Client: The target is the molybdopterin synthase catalytic subunit from Planctomycetota.

Target sequence: MAERWEPVEVQVRDGPLDGARVDSWRPEGAGAVVVFEGIVRSEEDGRPIEGLEYEAYEPMAGRQMERICRELIDRYGLIAMRVAHSRGLVPVGACSFRLWVASAHRKEALQAMDAFIDMLKQDVPIWKRAVRVG

Starting binder: QKVKEYLFEEASKKYTKKELKKMNPEELIEALEDLWELMMSLVPSLTARKVIEYLKEFIENRTGVDLDELFFGR

Consultant: Every structure and outcome here is a model's prediction, untested by experiment.

Client: The first round is E37D/R49E in the binder. How does it do?

Consultant: It is expected to help, and becomes the working design. E37 has no lasting contact, whereas the shorter D37 forms a salt bridge with the target's R63. R49 lies against the target's W127; E49 only grazes it, and the binder's A48 now meets that ring. Either mutation could be responsible.

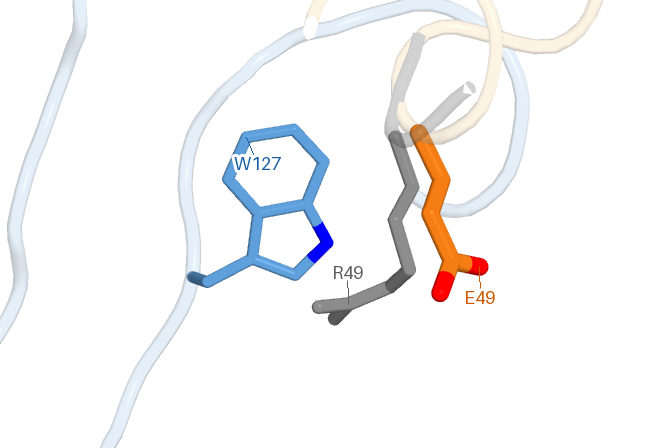
R49E near W127, with the old side chain gray, the new one orange and target residues blue. Each close-up shows one of several predicted models, with close polar atoms joined by dashes; the text follows the consensus of the predictions, so the two can differ.

Client: What about L46Q/F71I?

Consultant: That comes out far behind in the prediction. F71 covers the target's Y57 and M60, but I71 reaches only Y57. Q46 also gives up L46's faint touch on the target's D123. Thinner hydrophobic cover may contribute, though the two effects cannot be separated.

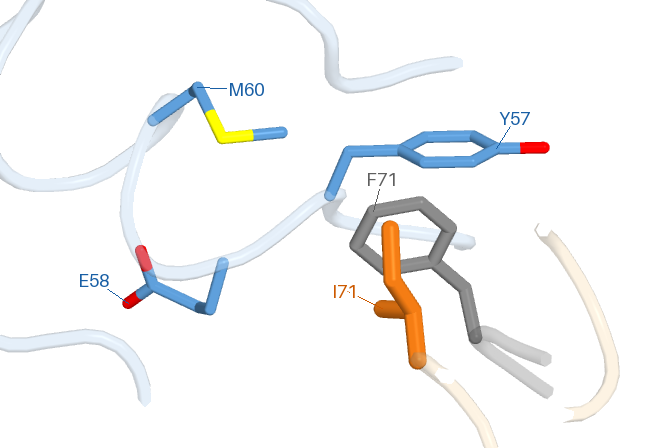
F71I beside the target's Y57, E58 and M60.

Client: And T47S/F71M?

Consultant: The pair is expected to hurt. M71 keeps the target's Y57 but loses M60. T47 brushes the target's Q122 and D123, and S47 only Q122. The binder's K56 and E49 gain contact with the target's Y57 and W127, apparently without compensating.

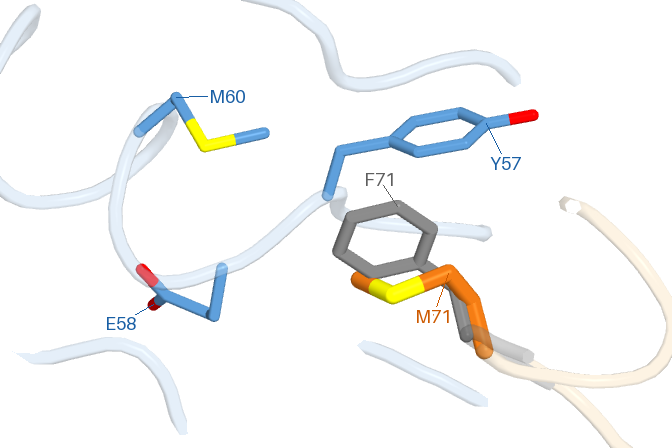
F71M with target residues Y57, E58 and M60.

Client: What does F72K do alone?

Consultant: It is expected to hurt badly, and the binder can no longer be placed reliably. F72 rests across the target's E55, A56 and Y57. Lysine might seem a good partner for E55, but the broad, nonpolar ring is probably what this surface needs.

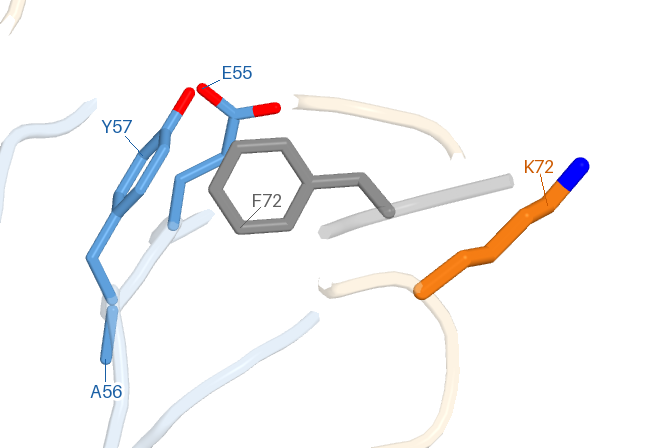
F72K next to the target's E55, A56 and Y57.

Client: How does L46F/I52Q fare?

Consultant: The prediction puts it far behind. I52 nestles among the target's Y57, P125 and W127. Q52 hydrogen-bonds to Y57 but leaves P125, and the binder's D68 loses its own bond to Y57. F46 finds no stable partner. I suspect a polar amide suits that hydrophobic cluster poorly.

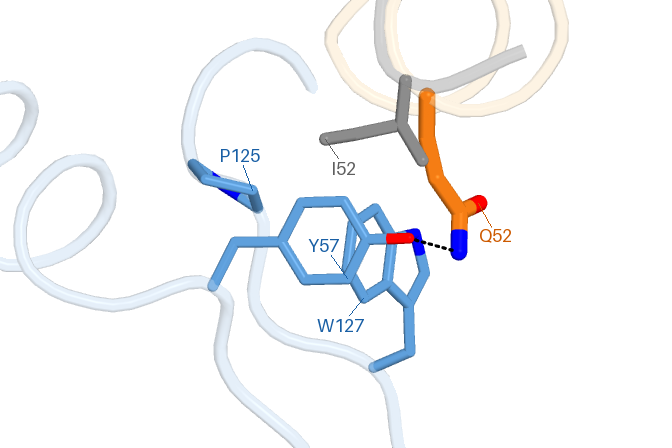
I52Q among the target's Y57, P125 and W127.

Client: Suppose we try E33F/F71R?

Consultant: It comes out far behind, with no trustworthy binding arrangement predicted. E33 lies along the target's P59 and M60 and pairs with R63, which phenylalanine cannot do by charge. F71R brings a charge to the ring's place against the target's Y57 and M60. Either could be disruptive.

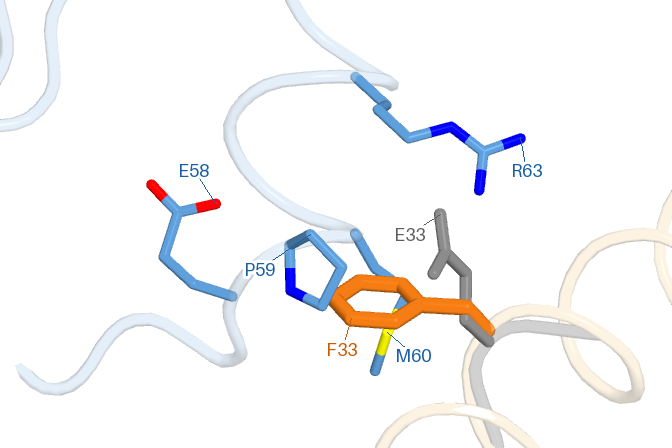
E33F, overlaid on the earlier pose, with the target's E58, P59, M60 and R63.

Client: What happens with K56E/F72W?

Consultant: This is expected to hurt a great deal, and the model cannot settle on a complex. In the starting design, the binder's K56 hydrogen-bonds to the target's Y57. Its charge is now reversed, while tryptophan may be too large for F72's seat on the target's E55 to Y57.

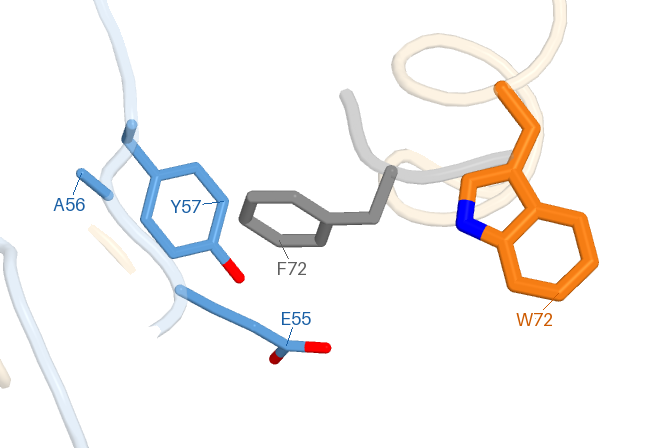
F72W, overlaid on the earlier pose, with the target's E55, A56 and Y57.

Client: And swapping charges with E33R/R74E?

Consultant: That lands far behind in the prediction, with the binder's placement uncertain. E33 pairs with the target's R63, and R74 with the target's E55. In the old arrangement, both mutations would bring like charges together, so repulsion is a plausible cause.

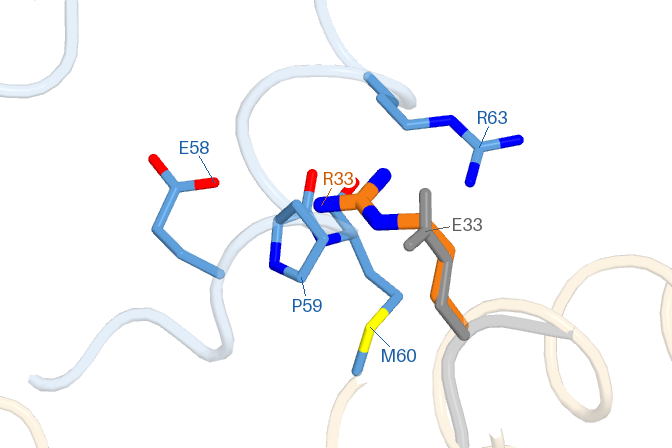
E33R, overlaid on the earlier pose, with the target's E58, P59, M60 and R63.

Client: What about W36Y by itself?

Consultant: It is expected to hurt. Like tryptophan, Y36 sits against the target's M60, Q64 and P125, and it adds a hydrogen bond to the D123 backbone. However, the binder's D37 trades its salt bridge with the target's R63 for a hydrogen bond to Q64. That trade, or the smaller ring, may outweigh the gain.

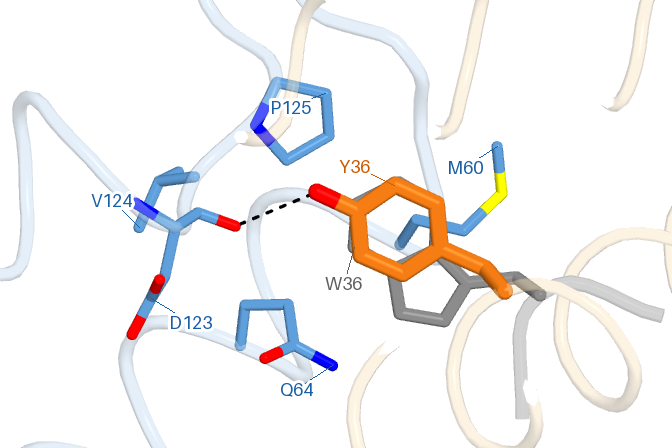
W36Y with target residues M60, Q64, D123, V124 and P125.

Client: How does E33A do?

Consultant: It comes out ahead in the prediction and joins the working design. Alanine keeps the contact with the target's P59 and M60. The target's R63 lets go of the binder's positions 33 and 37 and pairs with E30 instead. A small side chain seems sufficient here when a neighboring acid serves R63.

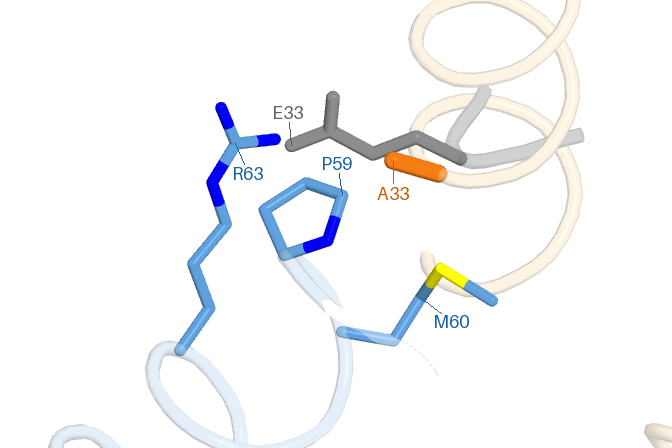
E33A beside the target's P59, M60 and R63.

Client: What of T47S/I52M?

Consultant: The prediction is about level, so the working design stays. S47 has a lighter hold than threonine on the target's Q122. M52 loses the target's P125 but keeps Y57 and W127, suggesting that a flexible hydrophobic chain can stand in for isoleucine.

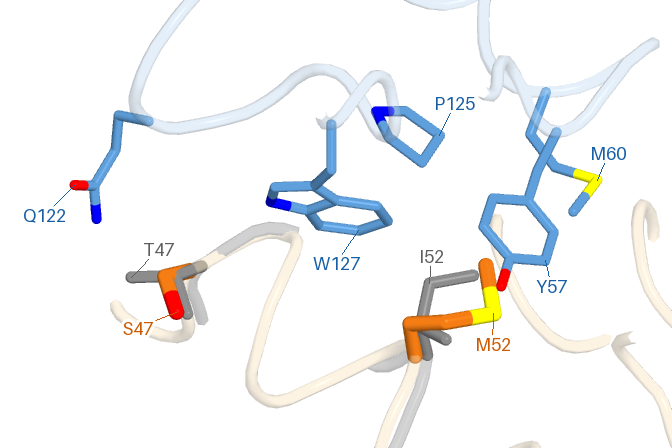
I52M and T47S with the target's Y57, M60, Q122, P125 and W127.

Client: And A48K/D68G?

Consultant: Together they are expected to hurt severely. A48 tucks against the target's D123, V124, P125 and W127, with a backbone-to-backbone hydrogen bond to Q122. K48 loses that bond and most of the close fit, bonding instead to the target's backbone at K121, V124 and I126. The binder's R74 also loses its salt bridge. Since G68 gives up only a marginal contact with the target's Y57, lysine's bulk is the likelier cause.

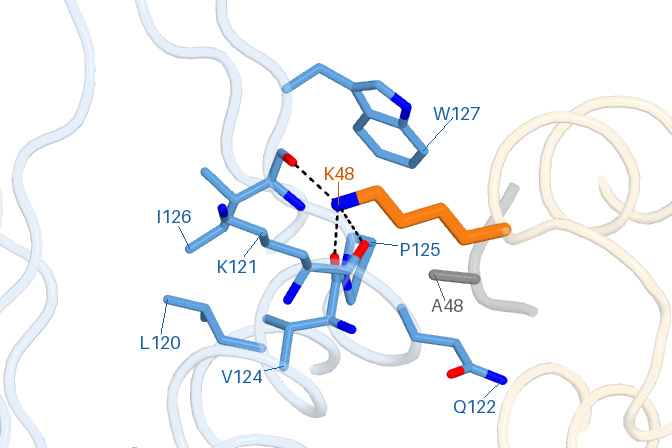
A48K along the target's L120, K121, Q122 and V124 to W127.

Client: What does W36Y/M40K give?

Consultant: This one comes out ahead in the prediction, and both mutations are carried forward. Y36 gives up tryptophan's hydrogen bond to the target's Q64 and bonds to the D123 backbone. M40 only skims D123, whereas K40 lies against it and forms a salt bridge. The binder's D34 and D37 also pair with the target's R63, and D37 bonds to Q64. Tyrosine alone fell behind earlier, so its value seems to depend on K40, A33 or both.

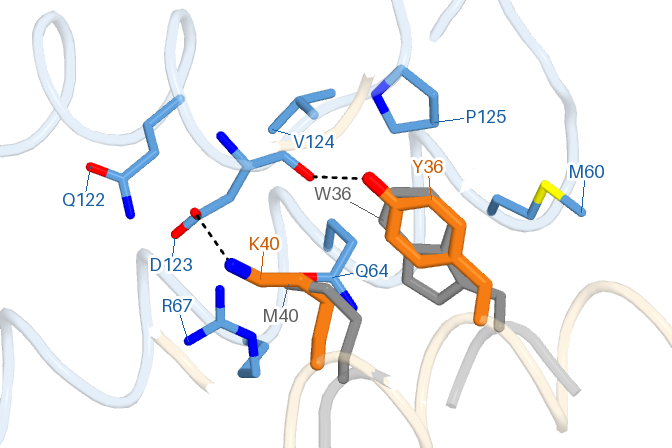
W36Y and M40K with the target's M60, Q64, R67 and Q122 to P125.

Client: How about A33D/I52N?

Consultant: It is expected to hurt considerably. D33 gains a salt bridge with the target's R63, but the binder's E30 and D34 lose theirs. N52 keeps only W127 from the target's Y57, P125 and W127 cluster. As with glutamine, polarity at 52 may be costly, though it is not the only change.

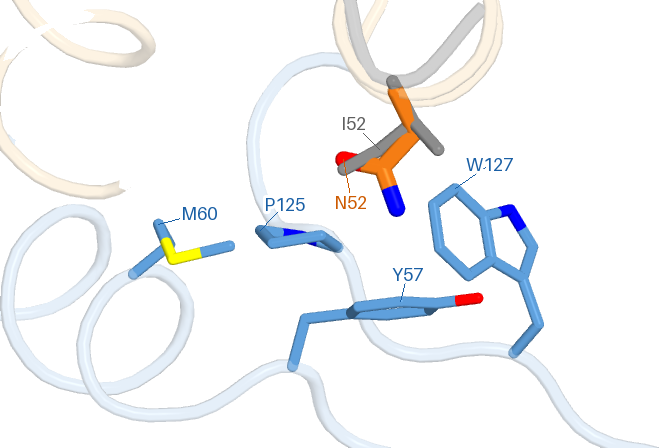
I52N with target residues Y57, M60, P125 and W127.

Client: And Y36F/L55I?

Consultant: The prediction leaves it well behind, by a large margin. F36 retains the ring contacts but has no hydroxyl for the target's D123 backbone, and the binder's D37 loses its bond to the target's Q64. I55 drops leucine's slight contact with the target's M60. The polar network may matter, but a branched residue could also disturb the binder's helix.

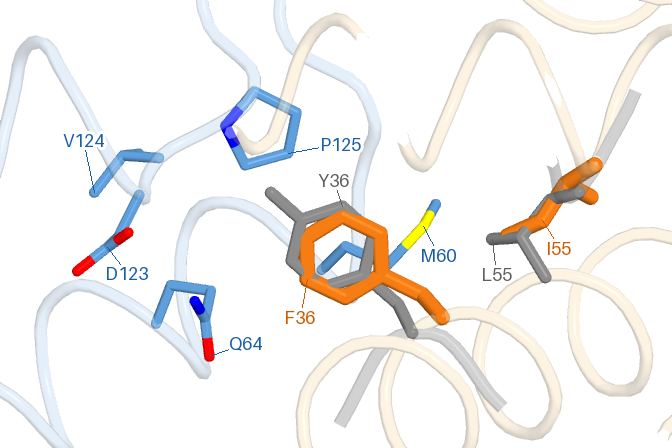
Y36F with the target's M60, Q64, D123, V124 and P125.

Client: What does I52F do?

Consultant: It is expected to hurt greatly. F52 keeps the target's Y57 and W127 and reaches M60, but leaves P125. The binder's A48, L67 and F72 lose contact with the target's P125, Y57 and A56, respectively. The rigid ring probably crowds its neighbors off their sites, so being hydrophobic is not enough.

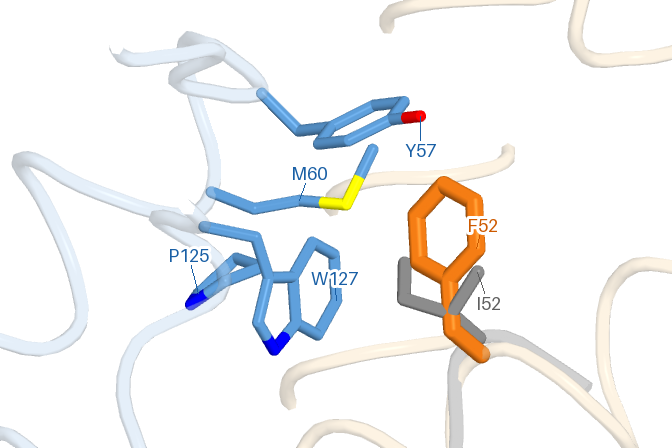
I52F among the target's Y57, M60, P125 and W127.

Client: How does I52M/F71I compare?

Consultant: It comes out roughly even and is not adopted. M52 keeps the target's Y57, P125 and W127, and this time I71 holds both Y57 and M60. The binder's K56 also engages Y57. Isoleucine can therefore serve at 71 in this setting, perhaps because M60 stays covered.

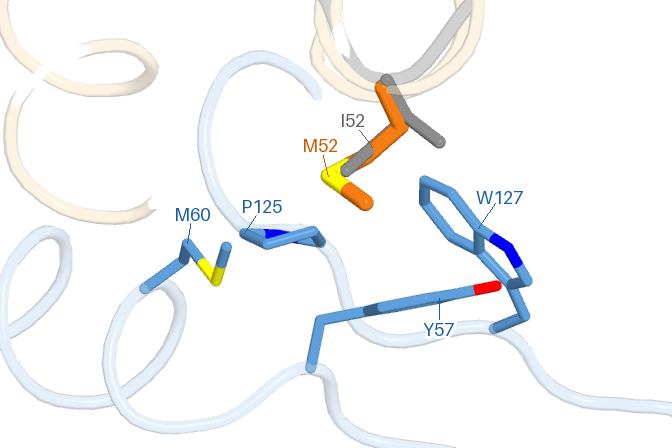
I52M beside the target's Y57, M60, P125 and W127.

Client: What about D68G on its own?

Consultant: Little change is expected, so D68 stays. Glycine removes its hydrogen bond to the target's Y57, and the binder's L67 slips off that ring. Both contacts look dispensable, which strengthens the suspicion that A48K drove the earlier loss.

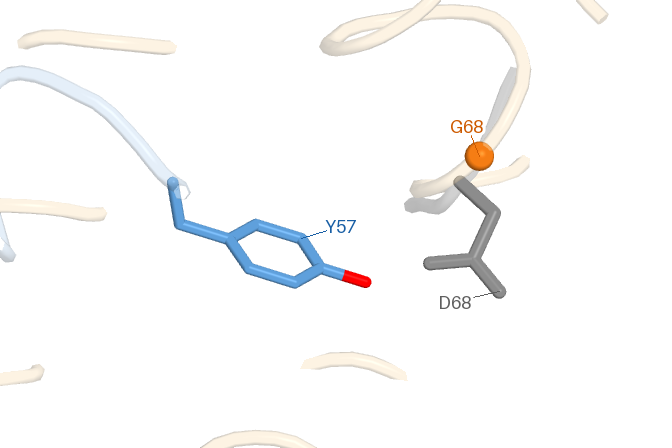
D68G near the target's Y57.

Client: And L32A/K50T?

Consultant: The prediction is essentially unchanged, and the working design stands. Leucine and alanine at 32 both just graze the target's M60, and neither residue at 50 holds a contact. Both positions appear peripheral to the interface.

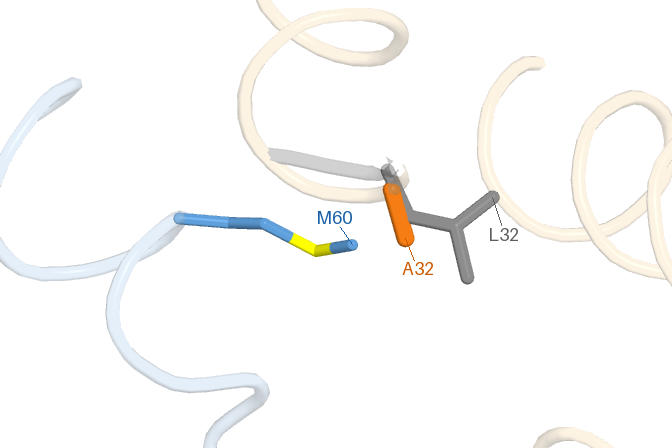
L32A near the target's M60.

Client: Which design is best overall?

Consultant: The one carrying E33A/W36Y/E37D/M40K/R49E. It comes out far ahead of the start in the prediction, with a confidently modelled interface.

Final sequence: QKVKEYLFEEASKKYTKKELKKMNPEELIEALADLYDLMKSLVPSLTAEKVIEYLKEFIENRTGVDLDELFFGR

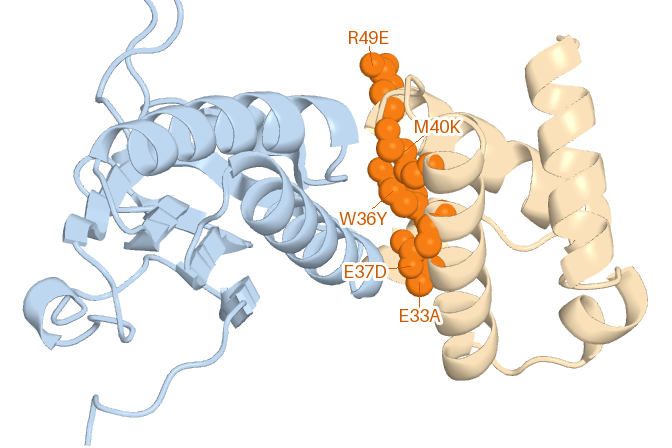
The final complex, with the target pale blue, the binder pale orange and side chains that differ from the start as orange spheres.

Client: What does this target want from a binder?

Consultant: The predictions favor closely fitted hydrophobic cover over the target's Y57, M60, P125 and W127. In the binder, that means a small residue at 48, with its backbone bonded to the target's Q122, and isoleucine or methionine at 52. It also means phenylalanine at 72 and a hydrophobic residue at 71 that reaches both Y57 and M60.

Around that core, they favor alanine at binder position 33, with acids at 30, 34 and 37 facing the target's R63. Y36 and K40 work together at the target's D123, and R74 pairs with the target's E55. Binder positions 32, 50 and 68 look tolerant.

The clearest things to avoid are an aromatic ring at 52 and lysine at 72. Polar residues at 52, bulk at 48 and like charges opposite the target's R63 or E55 also look unfavorable, though each appears only alongside another mutation. A new hydrogen bond or salt bridge is not enough to expect a gain, especially when it displaces contacts nearby.